Student: A phenylalanine on one of the target's helices sits among several side chains of a 71-residue minibinder. The target is the probable chemoreceptor glutamine deamidase CheD from Malikia.

Target sequence: MRYHSLMMGQIYAAADPCTISTVLGSCVAVCLWDQGREVGGVNHFMLPRWDGNGLPSPRFGNIAIPKLIEAVVAAGGRRTHLVAKVFGGGNVLGQGEPPLRFNVGFRNADYALQALALEEIPVVAQRIKPDHGTKIAFETSSGEVILRVLRRMERDPGRP

Starting binder: SKTYLGWQLWLDEEDGKYRLYADIILVTVDDDGNIQFFIEQFSAPVEEKDIDKKADEFLKEALKKFEKLLQ

What surrounds that phenylalanine?

Tutor: It is target F102, met by binder Y4, V27, V29, I35 and F37. Elsewhere, the binder's first strand runs alongside target L150 to M153. All structures and binding changes here are computed, not measured, and reflect how a prediction model judges each variant's interface.

Student: Is it true that L5K, L9Y, L11Q and L63T together leave binding unaffected?

Tutor: Yes, predicted binding is essentially unaffected, so the start remains the working design. On the first strand, Y9 keeps the backbone hydrogen bond to target M153 and reaches R155. Q11 trades contact with M153 for a backbone bond to target R151. Such bonds can survive very different side chains. Binder positions 5 and 63 have little or no contact either way.

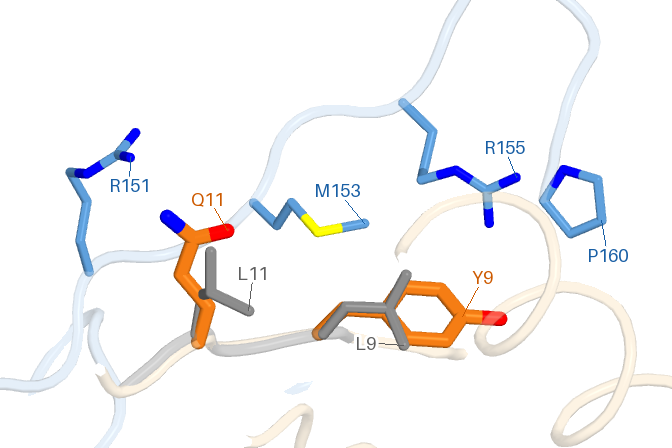
L9Y and L11Q near target R151, M153, R155 and P160, with old side chains gray, new ones orange and target residues blue. The close-ups each come from a single predicted structure, whose polar contacts are dashed; the text counts only contacts that most of the models share.

Student: Are L11I, D23N and F37E bad news for binding?

Tutor: Yes, very bad news: the model cannot place this variant reliably. In the working design, L11 touches target M153, D23 hydrogen-bonds to target S26, and F37, on the third strand, lies among target L47, F102, V104 and R107. A charge in that largely oily patch may be costly, but no single replacement can be blamed.

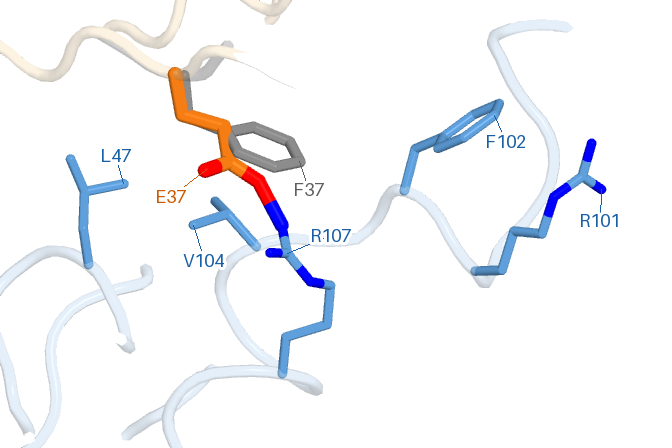
F37E beside target L47, R101, F102, V104 and R107.

Student: After Y4L, does the binder attach better?

Tutor: No, it is predicted to attach far less well, with no dependable binding arrangement. Y4, early in the first strand, rests against target P98 and F102. Flat rings suit both proline and phenylalanine, and branched leucine may fit them poorly.

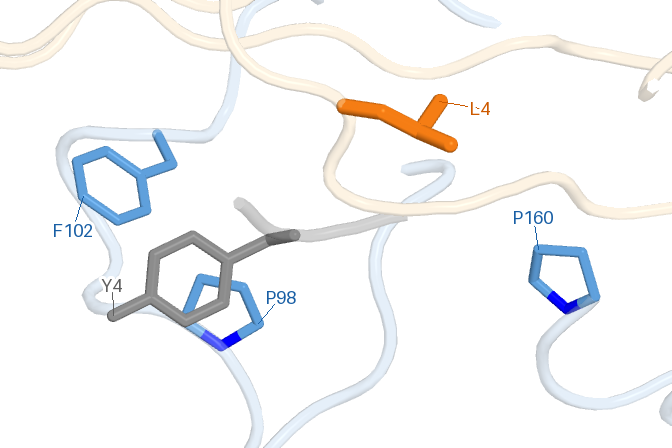
Y4L with target P98, F102 and P160, the variant laid onto the earlier design's pose.

Student: True or false: with L9A, E40T and L63F, the binder no longer binds as well as the working design.

Tutor: True, it is expected to bind less well, and it sits differently. A9 loses the backbone bond and contact with target M153, only grazing residues such as G133 and L150. F63, on the binder's helix, now meets target V92, while position 40 stays clear. Any of the replacements could drive the shift.

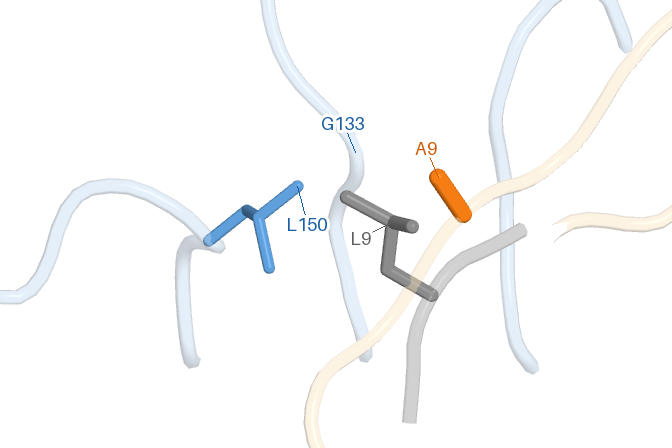
L9A near target G133 and L150, the old binder laid onto the new pose.

Student: Do Y4K, L9P, I25V and I39V make a weaker binder?

Tutor: No, predicted binding is about unchanged, and none is kept. K4 gives up target P98 and F102, while P9 retains the backbone bond to target M153. On the second strand, V25 adds target L93 to V92 and V104. On the third, V39 leaves target V104 but gains a backbone bond to R59. Gains may offset losses, so the ring at position 4 is not indispensable in every setting.

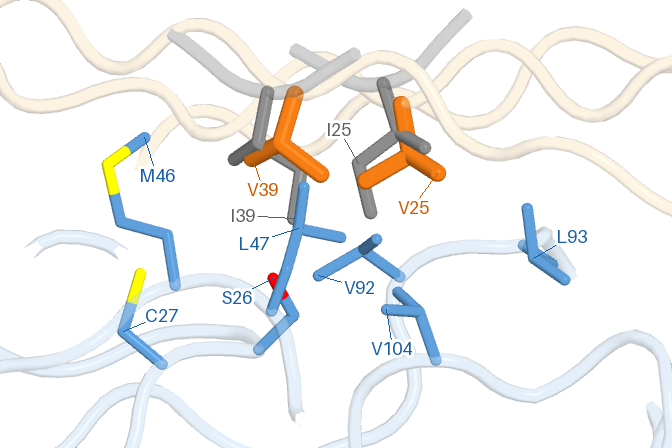
I39V and I25V among target S26, C27, M46, L47, V92, L93 and V104.

Student: Is it true that D12Q leaves binding unaffected?

Tutor: No, predicted binding drops. D12, on the first strand, forms salt bridges with target K135 and R148. Neutral glutamine still touches target L150 and hydrogen-bonds to K135, but cannot pair charges. This basic patch appears to want an acid.

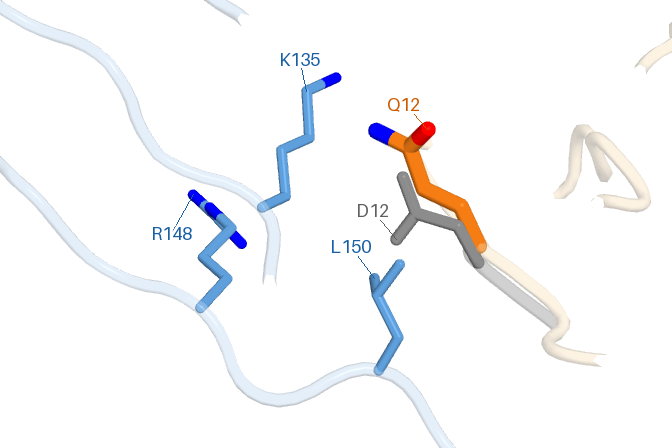
D12Q facing target K135, R148 and L150.

Student: Is Y4H bad news?

Tutor: Yes, the model calls it bad news, though milder than Y4L. Histidine keeps target F102 but loses P98, even as binder W7 gains a backbone bond to target V92. The smaller, more polar ring probably covers this spot less well.

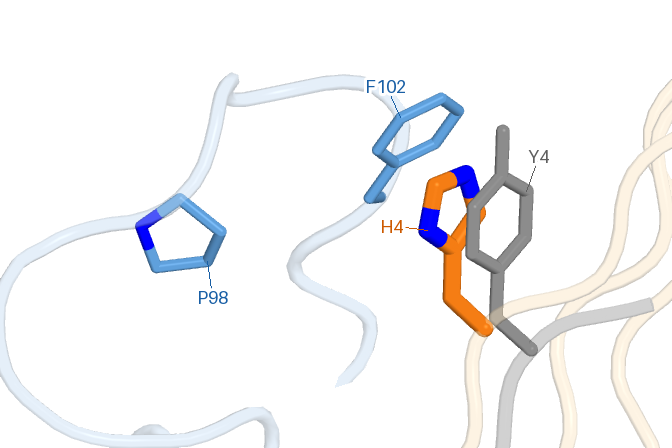
Y4H beside target P98 and F102.

Student: With Y4M, I25F, I39W and L63M, does the binder attach better?

Tutor: No, the prediction is far worse and offers no trustworthy placement. Binder I25 and I39 normally meet target V104 and nearby hydrophobic residues, where large rings may not fit. But Y4 is also removed, and position 63 changes away from the interface, so the cause stays open.

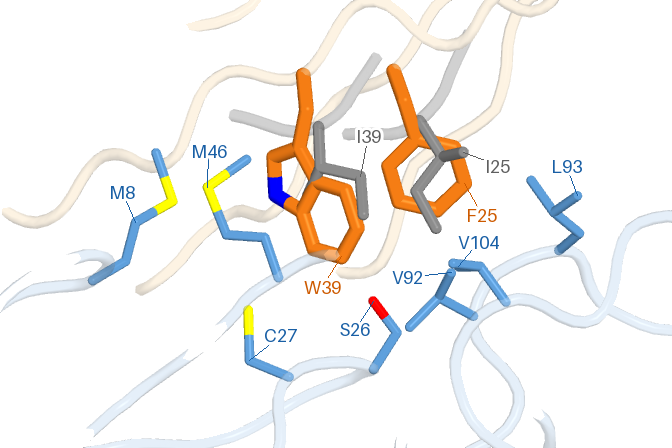
I39W and I25F with target M8, S26, C27, M46, V92, L93 and V104.

Student: True or false: with A44V, the binder no longer binds as well.

Tutor: False; it is predicted to bind better, and this becomes the working design. Neither side chain at this third-strand position touches the target. Elsewhere, binder E40 gains a salt bridge to target R59, and W7 and E13 gain backbone bonds to target V92 and R148, while binder Q8 and D23 lose hydrogen bonds. Valine favors strands and may steady the sheet, but that is an inference.

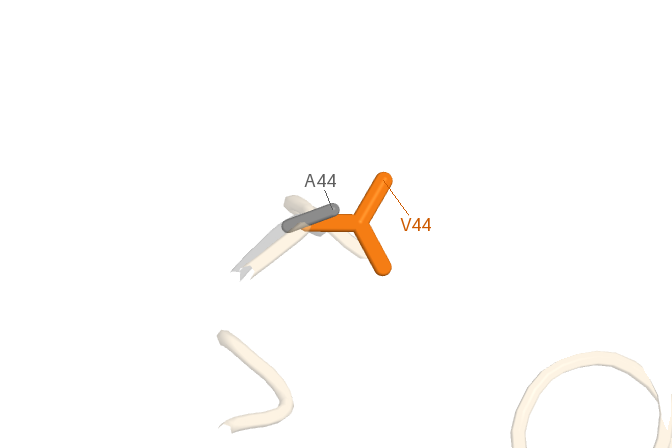
A44V, with no target residue close enough to be drawn.

Student: Do G6V, L9W, F37W and E40D make it a weaker binder?

Tutor: Yes, weaker in the prediction. V6 meets target L93, W9 reaches target P157, and W37 adds a hydrogen bond to the backbone of target F102. But the shorter D40 loses the salt bridge to target R59, binder Y4 leaves F102, and W7 loses its backbone bond. The added bulk may unsettle the neighbors.

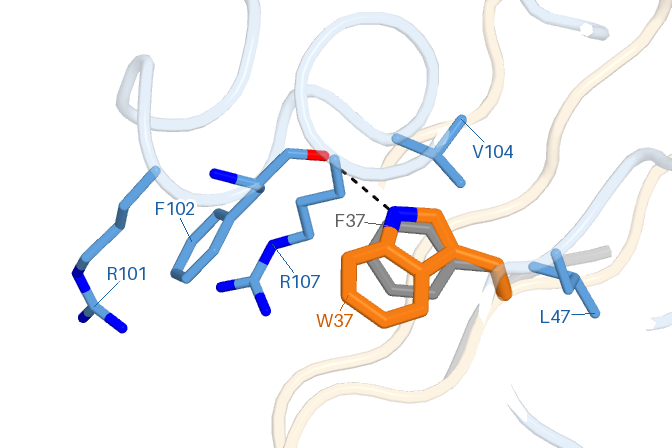
F37W among target L47, R101, F102, V104 and R107.

Student: Is it true that E14D leaves binding unaffected?

Tutor: Yes, essentially unaffected in the model, so E14 stays. On the first strand, it pairs with target K135, while aspartate pairs with both K135 and R148. Either acid seems adequate.

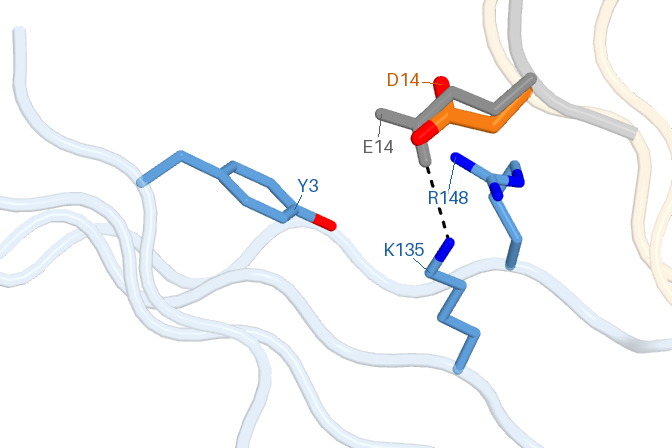
E14D near target Y3, K135 and R148.

Student: Are W7K, L9V, Y21W and D23N bad news?

Tutor: No, they are predicted to be good news, and all join the working design. K7 loses the backbone bond to target V92 and contact with P157. V9 retains target M153, W21 still meets target V23, and N23 only brushes target G25 and V92. Binder W10 shifts from target H132 toward V23 and L24. These contacts don't clearly explain the gain, though it shows that D23N can be tolerated.

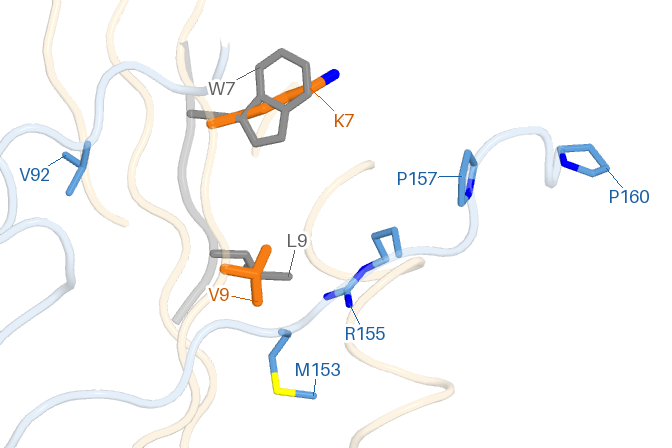
L9V and W7K with target V92, M153, R155, P157 and P160.

Student: After V9L, V29I and Q41R, does it attach better?

Tutor: No, it is expected to attach far less well. L9 and I29 keep target M153 and F102, respectively. R41, on the third strand, retains target M8 and the bond to the V23 backbone, and adds contact with V23 and L24. Binder V27 loses F102. A bulky charge among hydrophobic residues is a plausible culprit, but it is not isolated.

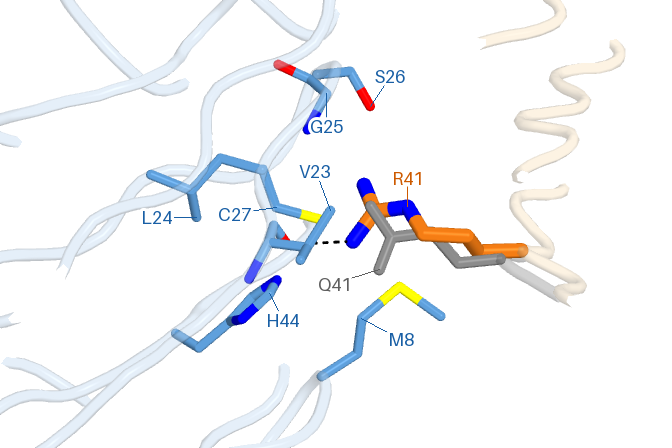
Q41R among target M8, V23, L24, G25, S26, C27 and H44.

Student: True or false: with Q41M, it no longer binds as well.

Tutor: False; it is predicted to bind about as well, and Q41 stays. Methionine keeps target M8 and exchanges the hydrogen bond to target V23 for nonpolar contact, apparently an even trade.

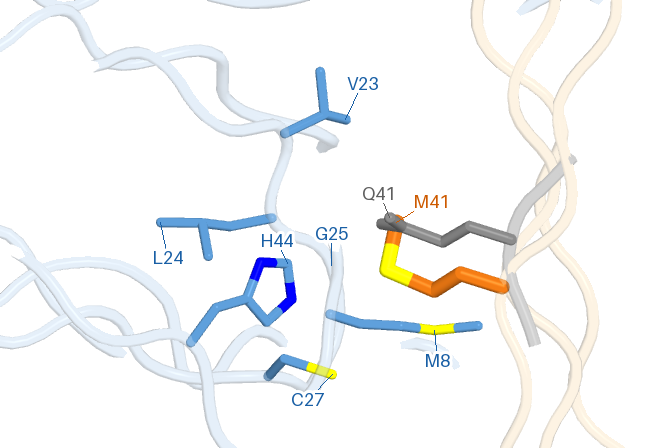
Q41M among target M8, V23, L24, G25, C27 and H44.

Student: Do I25V, I39V and Q41M together make it weaker?

Tutor: No, stronger by prediction, and this becomes the working design. V25 extends from target L93 to V92 and V104. V39 leaves target M8 but gains L47 and a backbone bond to R59. M41 touches target M8, V23 and C27. Since Q41M alone changes little, the valines probably matter, perhaps letting the sheet settle closer. They brought no net gain earlier, so context seems to count.

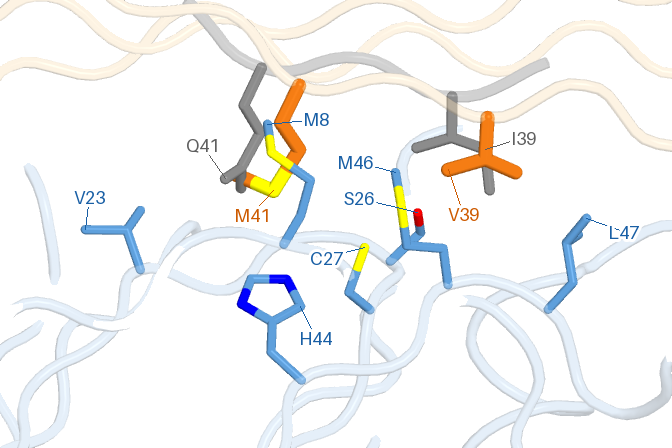
I39V and Q41M with target M8, V23, S26, C27, H44, M46 and L47.

Student: Is it true that F37Y leaves binding unaffected?

Tutor: Yes, computed binding hardly moves, and F37 stays. Tyrosine keeps the same neighbors and hydrogen-bonds to target R107, while binder V27 loses target F102. The hydroxyl brings no evident advantage.

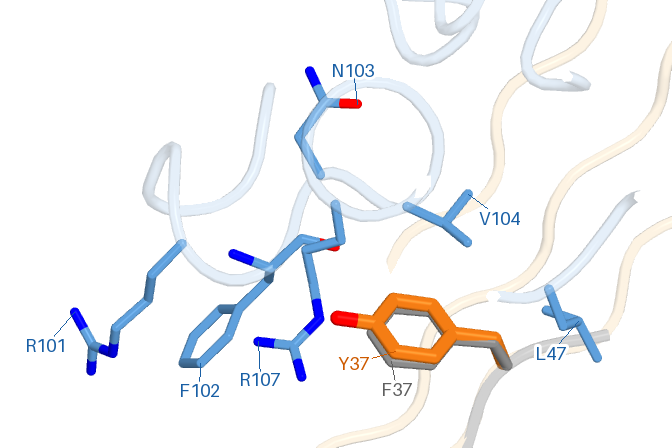
F37Y beside target L47, R101, F102, N103, V104 and R107.

Student: Is F37T bad news?

Tutor: No, neither good nor bad in the prediction, and it is not kept. Threonine loses target F102 and R107 but holds L47 and V104, while binder E14 gains a salt bridge to target R148. Despite its many neighbors, the ring appears dispensable here.

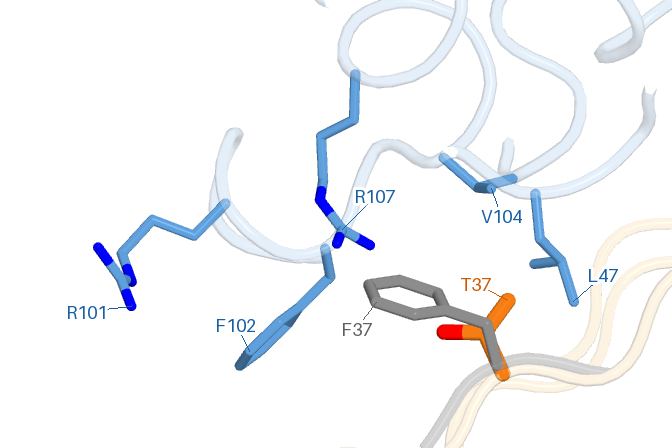
F37T beside target L47, R101, F102, V104 and R107.

Student: Which design is best overall?

Tutor: The one carrying A44V, W7K, L9V, Y21W, D23N, I25V, I39V and Q41M. It is predicted to bind far better than the start, with a confidently modelled interface.

Final binder: SKTYLGKQVWLDEEDGKYRLWANIVLVTVDDDGNIQFFVEMFSVPVEEKDIDKKADEFLKEALKKFEKLLQ

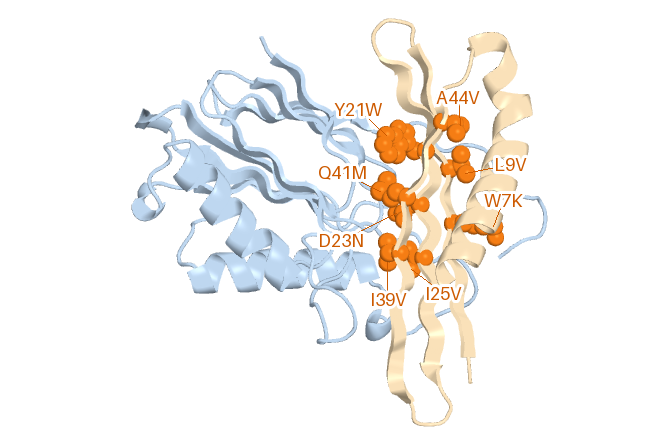
The final complex, target pale blue and binder pale orange, with side chains that differ from the start as orange spheres.

Student: What does this target want from a binder?

Tutor: The predictions favor tyrosine at binder position 4, against target P98 and F102, and an acid at 12, facing target K135 and R148. Single replacements support both. Either acid serves at 14, and E40 pairs with target R59. Binder positions 9 and 11 make backbone bonds to target M153 and R151, with W10 against target L150 and R152.

Across the sheet, the predictions favor modest hydrophobic side chains: valines at 25 and 39, near target V92, L93, M46 and L47, combined with methionine at 41. Binder V27, V29 and I35 surround target F102, and position 37 accepts phenylalanine, tyrosine or threonine. Valine at 44 helps without touching the target.

They argue against leucine or histidine at 4 and against neutralizing D12. Large rings at 25 and 39, glutamate at 37 and arginine at 41 also look risky, although that evidence comes only from combined replacements.